# Fitting a helix to an oxygenase surface

How does a binder cover a greasy patch that is bordered by positive charge? The target here, an mpaB/mpaB'/rubber oxygenase catalytic domain-containing protein from Saccharophagus degradans, offers leucines and a tyrosine among arginines and lysines. A 94-residue helical minibinder has to accommodate both kinds of chemistry. All structures and outcomes below are computed predictions, not experimental measurements.

Target sequence: MTSPNPIATLYYKKYRNPFRLGSYVGFIRGFCAKPIAPYLIGESQLNADTLQRLSRSRDAVRTMVIEGLDSDAANKWFQTMALGHKHVALDDTHYLYVLANFYLEPLRVLRQQHKNLTKQEHAHYLAFWNKVATKMQLTNIPTTYLQWLTLRNNYEREHAGASAESKLLMQRCLYLVVNFSIPFGFRGISRRIIVNLLPQKHRDWFGLAACRWLRVC

Starting binder: NEKLERAWQILFSLQLYTMELMGEFGDELTPAERRELERLIDILKDVEAQLKRIEAAGNDDPDDAQRRIDRLQRVADDVQAALDEIDRELRRRR

Computed backbone of the complex, before any changes:
Amino acid sequence: MTSPNPIATLYYKKYRNPFRLGSYVGFIRGFCAKPIAPYLIGESQLNADTLQRLSRSRDAVRTMVIEGLDSDAANKWFQTMALGHKHVALDDTHYLYVLANFYLEPLRVLRQQHKNLTKQEHAHYLAFWNKVATKMQLTNIPTTYLQWLTLRNNYEREHAGASAESKLLMQRCLYLVVNFSIPFGFRGISRRIIVNLLPQKHRDWFGLAACRWLRVC
Amino acid sequence: NEKLERAWQILFSLQLYTMELMGEFGDELTPAERRELERLIDILKDVEAQLKRIEAAGNDDPDDAQRRIDRLQRVADDVQAALDEIDRELRRRR
């Protein structure tokens, strides 16, 4: 048995629940970005395109965490993203926003559960996401937790809000996340849990109501 | 010893909380709220320095170390309460 890597321990052992929930919330939080949402919808079959993007995002994170950022599988993902990046007229700030949500939302969910990473765990976790950004060939990468928070806040102030594309993506993704990630008999409960984990302003933008009888903790 | 490690974890958690409020709310902070967050950051720096001194002293006087850790934990509780008040006010204004 190989020694467990510290990132895999966070994602799949010590904090599996909050990191799984936070990763899903991080993915859907990005739907509020008006410049990004049209590219996520696709052209002809919105459910198929959304399912493909959800599956690719989940698989990419799992590959990066389990196999390592320098693995052949991870490098294939970075090559695929680099090719897609050239076909999309979005500068690096938009991609950094997506990464910010994947980095920050597991931490926010963990805090809502009254838990926090240790200083050493956080240092490894930050280094991991900074290296992801580097391997995506992005520029102006935040290097601290506060810088990542500030980048996301500035981005959302500038680019986020309600839109028809954002609401459609949210509706489709919540259905697919429940069906794809959680067994059929529990879709309603899991949807409400995920929706309640979103910040209030994002729920308002997406037209979603919190279920007050469900608590994150 | 375990109490000292818990104090270190609480300190780090509070440092992250201050950064979360500063980063997430940025220009939505009033000048008074920003000054309060900066004051709390300075208090946490002082707590950090005192924890380091307790560690450096080792087991020379365990009862004194325990009393100092307990005092720092009460300071940490006050910081937590102040952060919660700022957090609650910010969310109410949205």

Mutations are always in the binder. Each candidate is built on the running best and compared with it.

## Along the first helix

Q: Binder F12 rests on target L117, T118, K119 and H122, and L16 on target Y145. Would F12Y with L16M change binding?

A: Yes, predicted binding is much stronger, and both carry forward. Y12 adds a hydrogen bond to target H122, M16 makes only glancing contacts, and binder E28 gains a salt bridge to target K201. The new hydroxyl may help, but neither mutation is tested alone.

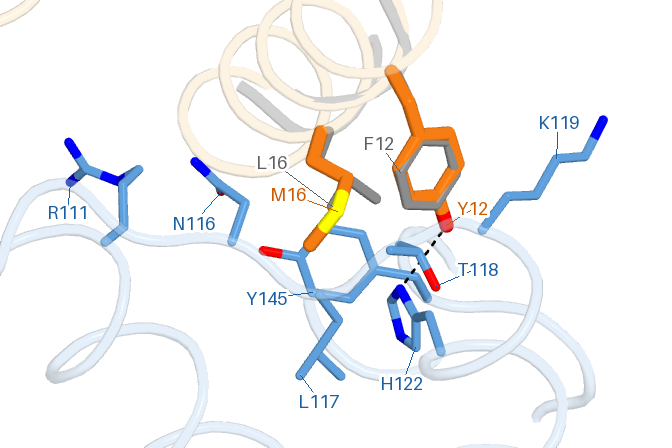
F12Y and L16M near target R111, N116 to K119, H122 and Y145, with old side chains gray, new ones orange and target residues blue. Dashes in these pictures mark polar contacts in a single prediction; the text counts only contacts that most of the models share.

Q: Binder I10 has no steady target contact, and M22 only grazes target L146. How do I10S and M22L compare with the running best?

A: They probably outperform it, and both are kept. The contacts stay as they were, so they don't explain the gain.

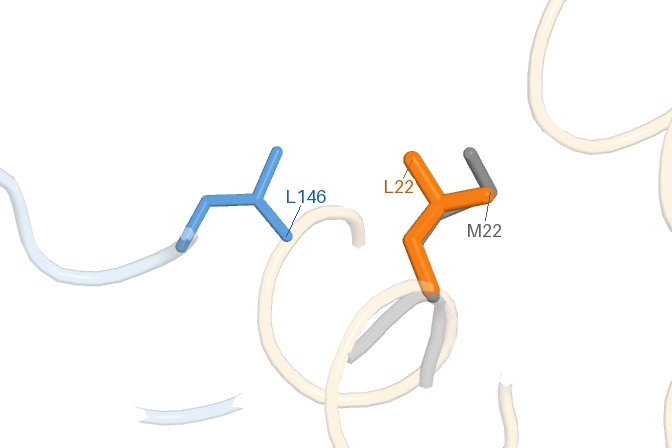
M22L beside target L146.

Q: Binder M19 lies against target Y145 and L146. Does M19R compromise recognition?

A: Yes, severely in the prediction, which finds no convincing bound arrangement. A long, charged side chain probably fits poorly on this nonpolar patch.

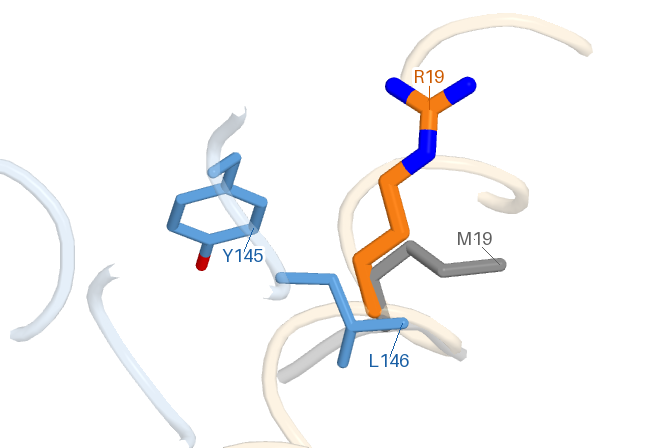
M19R laid onto the earlier pose, with target Y145 and L146.

## The acidic stretch and its neighbors

Q: Binder E20 forms a salt bridge with target R111, and E28 with target K201. If I introduce E20F and E28D, does binding go down?

A: Yes, it is predicted to drop. F20 leans on target R108, R111 and L149, while the shorter D28 hardly reaches K201. The added packing apparently cannot make up for the lost charge pairing.

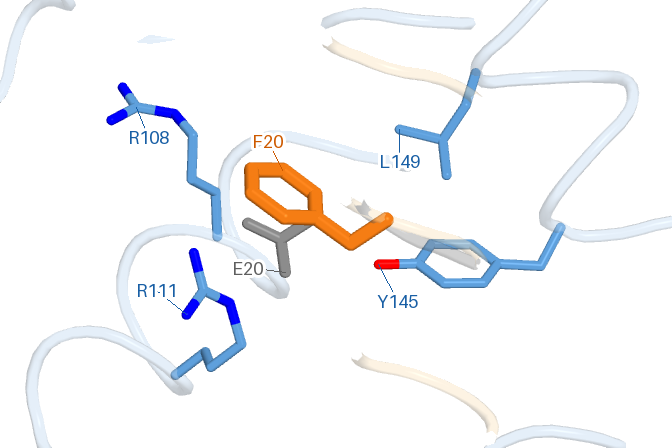
E20F among target R108, R111, Y145 and L149.

Q: Binder Q9 touches target T118 and hydrogen-bonds to the L117 backbone, while E20 pairs with target R111. What do Q9S and E20Q do to the complex?

A: They weaken it greatly in the model. S9 loses steady contact, and Q20 only brushes target R111, Y145 and L149. Lost reach, lost charge or both could be responsible.

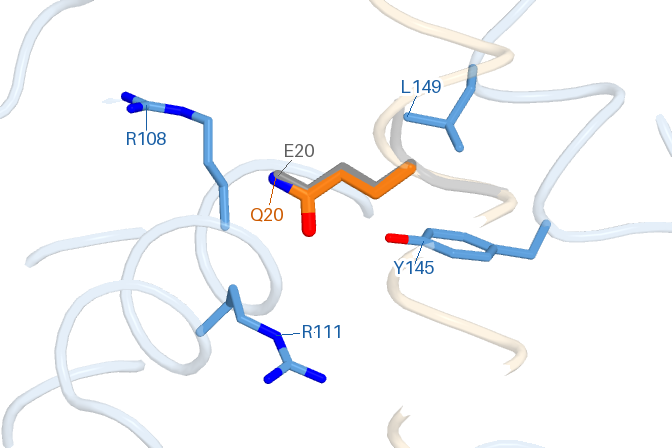
E20Q with target R108, R111, Y145 and L149.

Q: Binder E24 makes salt bridges with target R29 and R152. What is the expected outcome of E24D?

A: Binding is likely improved, and this becomes the running best. The binder shifts, leaving D24 just skimming target P199 and K201. Binder E5 now touches target T118 and hydrogen-bonds to the K119 backbone, and binder W8 settles on K119. Binder Q9 and Y12 give up their hydrogen bonds to target L117 and H122. The gain plausibly comes from this reseating more than from the aspartate's own contacts.

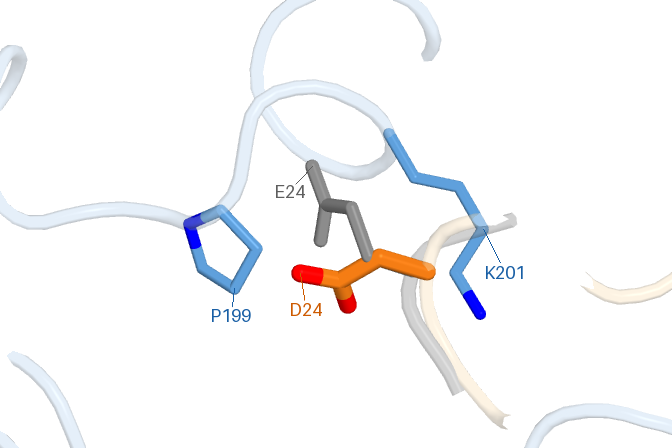
E24D near target P199 and K201, with the old binder laid onto the new pose.

## Across the shifted interface

Q: Binder Q15 sits on target Y145 and L146, and E55, in the second helix, forms a salt bridge with target K119. Would Q15R with E55D change binding?

A: Yes, modelled binding is much weaker. Neither new residue holds a steady contact, and the binder moves, pulling its E5 and W8 off target T118 and K119. Either mutation could trigger that.

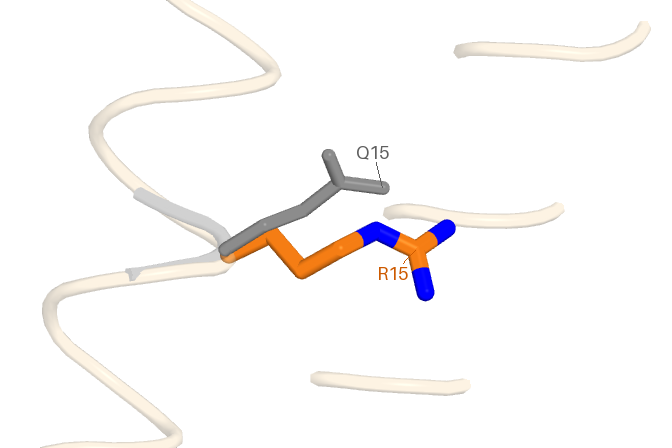
Q15R with the old binder laid onto the new pose and no target residue close enough to draw.

Q: Binder E20 now touches target R108 while pairing with R111, and binder R94 rests on target Q200. How do E20K and R94A fare?

A: They probably underperform the running best by a wide margin, and no reliable pose emerges. A lysine facing arginines suggests repulsion, though R94A may contribute.

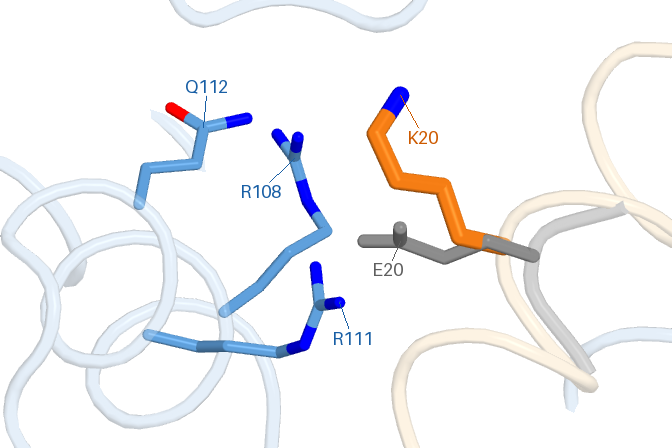
E20K laid onto the earlier pose, with target R108, R111 and Q112.

Q: Binder E5 contacts target T118 and the K119 backbone. Does E5S compromise recognition?

A: Yes, predicted recognition suffers badly. S5 has no steady contact, the pose shifts, and binder Q9 leaves target L117. Serine seems too short to hold this end of the helix in place.

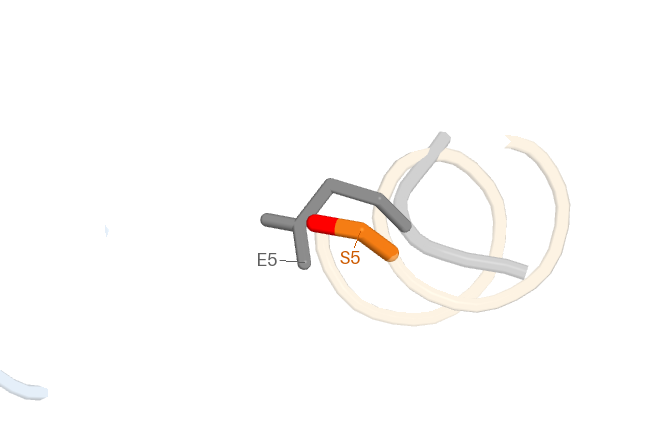
E5S with the old binder laid onto the new pose and no target residue close enough to draw.

Q: Binder Q9 lies on target N116 and L117, and I41 on target L146. If I introduce Q9L and I41D, does binding go down?

A: Yes, sharply in the prediction. L9 contacts target N116 and T118, D41 scarcely meets L146, and binder Y12, S13 and M19 each lose some contact. An acid beside a leucine is a likely cost, but so is removing a polar group near the loop.

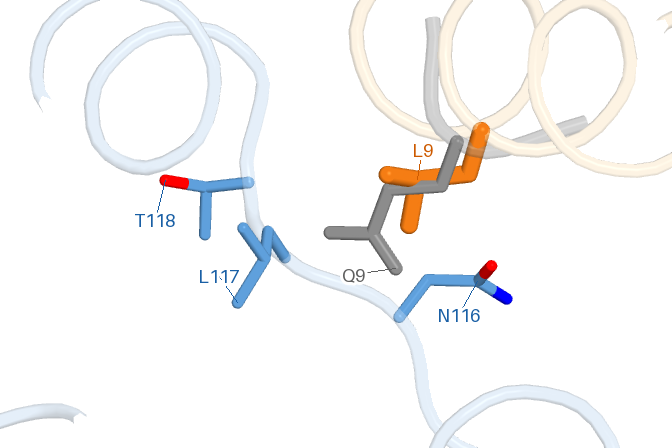
Q9L beside target N116, L117 and T118.

## The target helix from L146 to N153

Q: Binder M19 spans target L146, L149, T150 and N153, and K45 touches L146. What do M19S and K45L do to the complex?

A: Nothing notable is predicted, so the running best stands. S19 keeps contact with target L149 and adds a hydrogen bond to N153, L45 stays on L146, and binder E20 gains a salt bridge to target R108. These may offset the lost packing. Arginine's trouble at position 19 therefore looks like more than the loss of methionine.

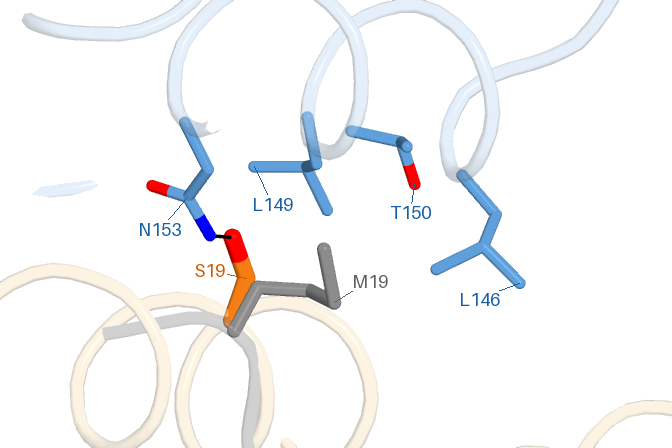
M19S with target L146, L149, T150 and N153.

Q: Binder L22 only grazes target N153. What is the expected outcome of L22Q?

A: Binding is likely comparable, and the mutation is not kept. Q22 hydrogen-bonds to N153, but at the interface's edge that probably just replaces a bond to water.

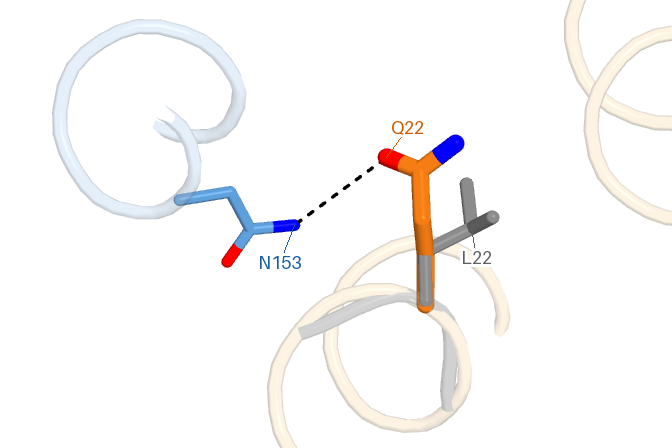
L22Q beside target N153.

## Around target R111 and K119

Q: Binder S13 hydrogen-bonds with target R111. Would S13Y change binding?

A: No, predicted binding is essentially the same, and S13 stays. Y13 lies against R111, and binder M16 picks up target Y145, so packing may compensate for the lost hydrogen bonding.

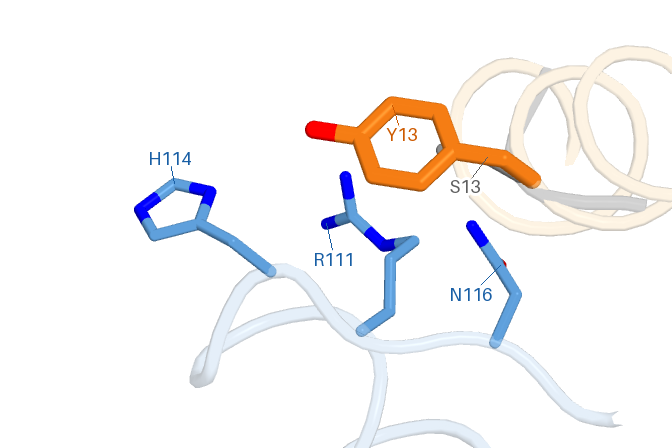
S13Y near target R111, H114 and N116.

Q: Binder Y12 nestles against target K119, H122 and Y145, with a backbone hydrogen bond involving Y145, while L22 brushes target N153. How do Y12W and L22K compare with the running best?

A: They probably match it, and neither is adopted. W12 covers the same residues without that hydrogen bond, and K22 remains marginal. The pocket appears to accept another large aromatic ring.

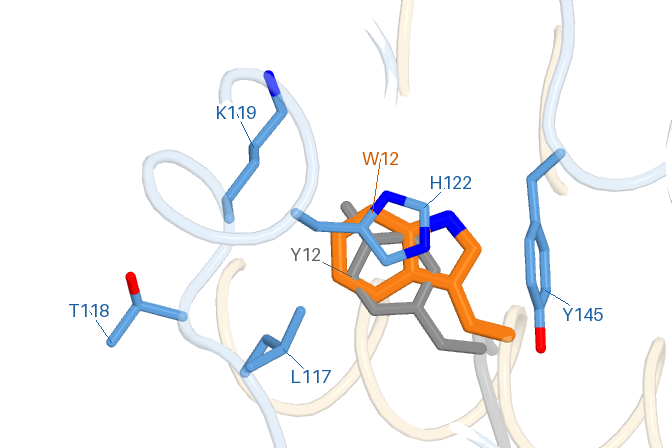
Y12W with target L117, T118, K119, H122 and Y145.

Q: With binder Y12 in that pocket and S13 bonded to target R111, do Y12F and S13D compromise recognition?

A: Yes, heavily in the model. The binder shifts: F12 trades target Y145 for T118, D13 bonds to target N116, and binder E5 and W8 lose their hold. Since the lost hydrogen bonds were dispensable in other candidates, the changed pose is the likelier cause, though neither mutation can be singled out.

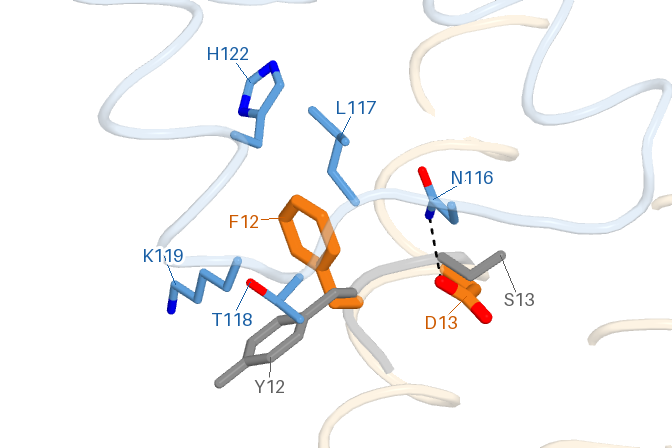
Y12F and S13D near target N116 to K119 and H122, with the old binder laid onto the new pose.

Q: Binder E5 holds target T118 and the K119 backbone, and W8 rests on K119. If I introduce E5W and W8Q, does binding go down?

A: Yes, a large drop is predicted. W5 touches T118 and K119 without the hydrogen bond, Q8 barely reaches K119, and binder Y12 and E55 stop packing against it. Moving the ring one turn along the helix seems to disrupt the cluster around this lysine.

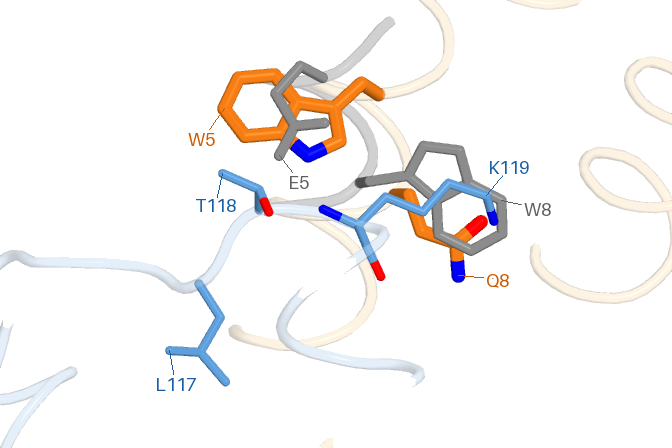
E5W and W8Q with target L117, T118 and K119.

Q: Binder M16 fits among target L107, R108, R111 and L149. What does M16R do to the complex?

A: It weakens the predicted complex drastically, leaving no trustworthy pose. Arginine would put positive charge among leucines and other arginines, a poor match for both.

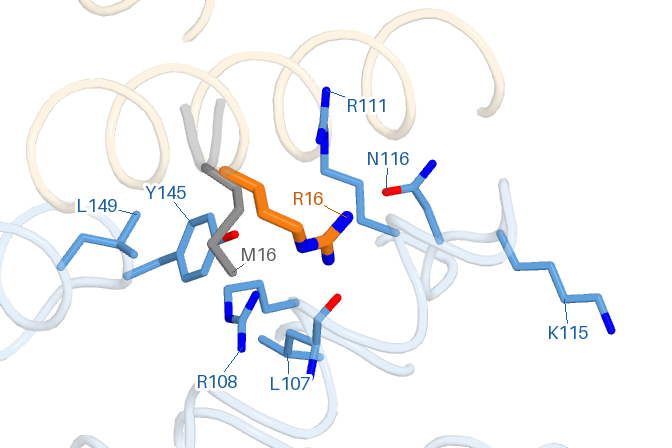
M16R laid onto the earlier pose, with target L107, R108, R111, K115, N116, Y145 and L149.

Q: Binder E55 packs against target K119 and forms a salt bridge with it. What is the expected outcome of E55D alone?

A: Binding is likely much impaired. D55 loses steady contact, the pose shifts, and binder E5 and W8 come away. The charge is unchanged, so reach appears to matter. This mutation could account for the earlier Q15R and E55D result, leaving the effect of Q15R unresolved.

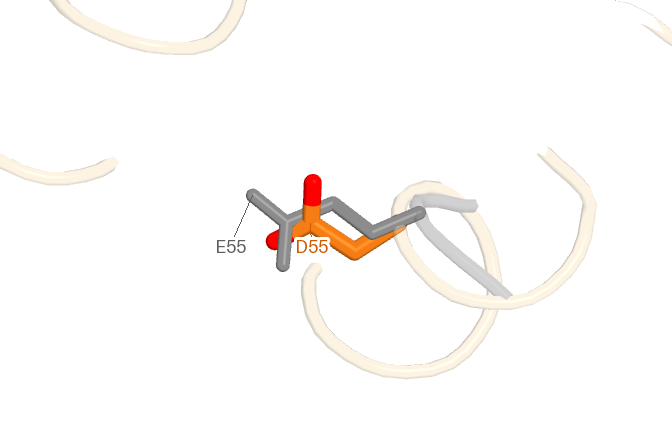
E55D with the old binder laid onto the new pose and no target residue close enough to draw.

## What the target wants

The best design overall carries I10S, F12Y, L16M, M22L and E24D. It is predicted to bind far better than the starting binder, with a confidently modelled interface.

Final binder: NEKLERAWQSLYSLQMYTMELLGDFGDELTPAERRELERLIDILKDVEAQLKRIEAAGNDDPDDAQRRIDRLQRVADDVQAALDEIDRELRRRR

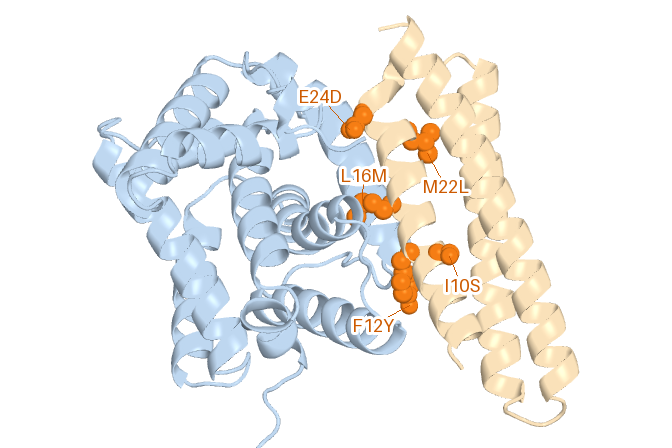
The final complex, with the target pale blue, the binder pale orange and side chains that differ from the start as orange spheres.

The predictions favor a binder that surrounds target K119, with full-length glutamates at positions 5 and 55, tryptophan at 8, and tyrosine or tryptophan at 12. In the middle of the interface they favor methionine at 16, between the target's leucines and arginines, and glutamate at 20, facing target R111. Aspartate at 24 seems to encourage this pose. Q9 and I41 are worth retaining, although they are only tested in pairs of mutations.

There is more freedom at binder position 22, position 13 accepts tyrosine, and position 19 accepts serine alongside K45L. The predictions argue against arginine at 16 or 19, against shortening E5 or E55, and, less directly, against removing or reversing the charge at 20.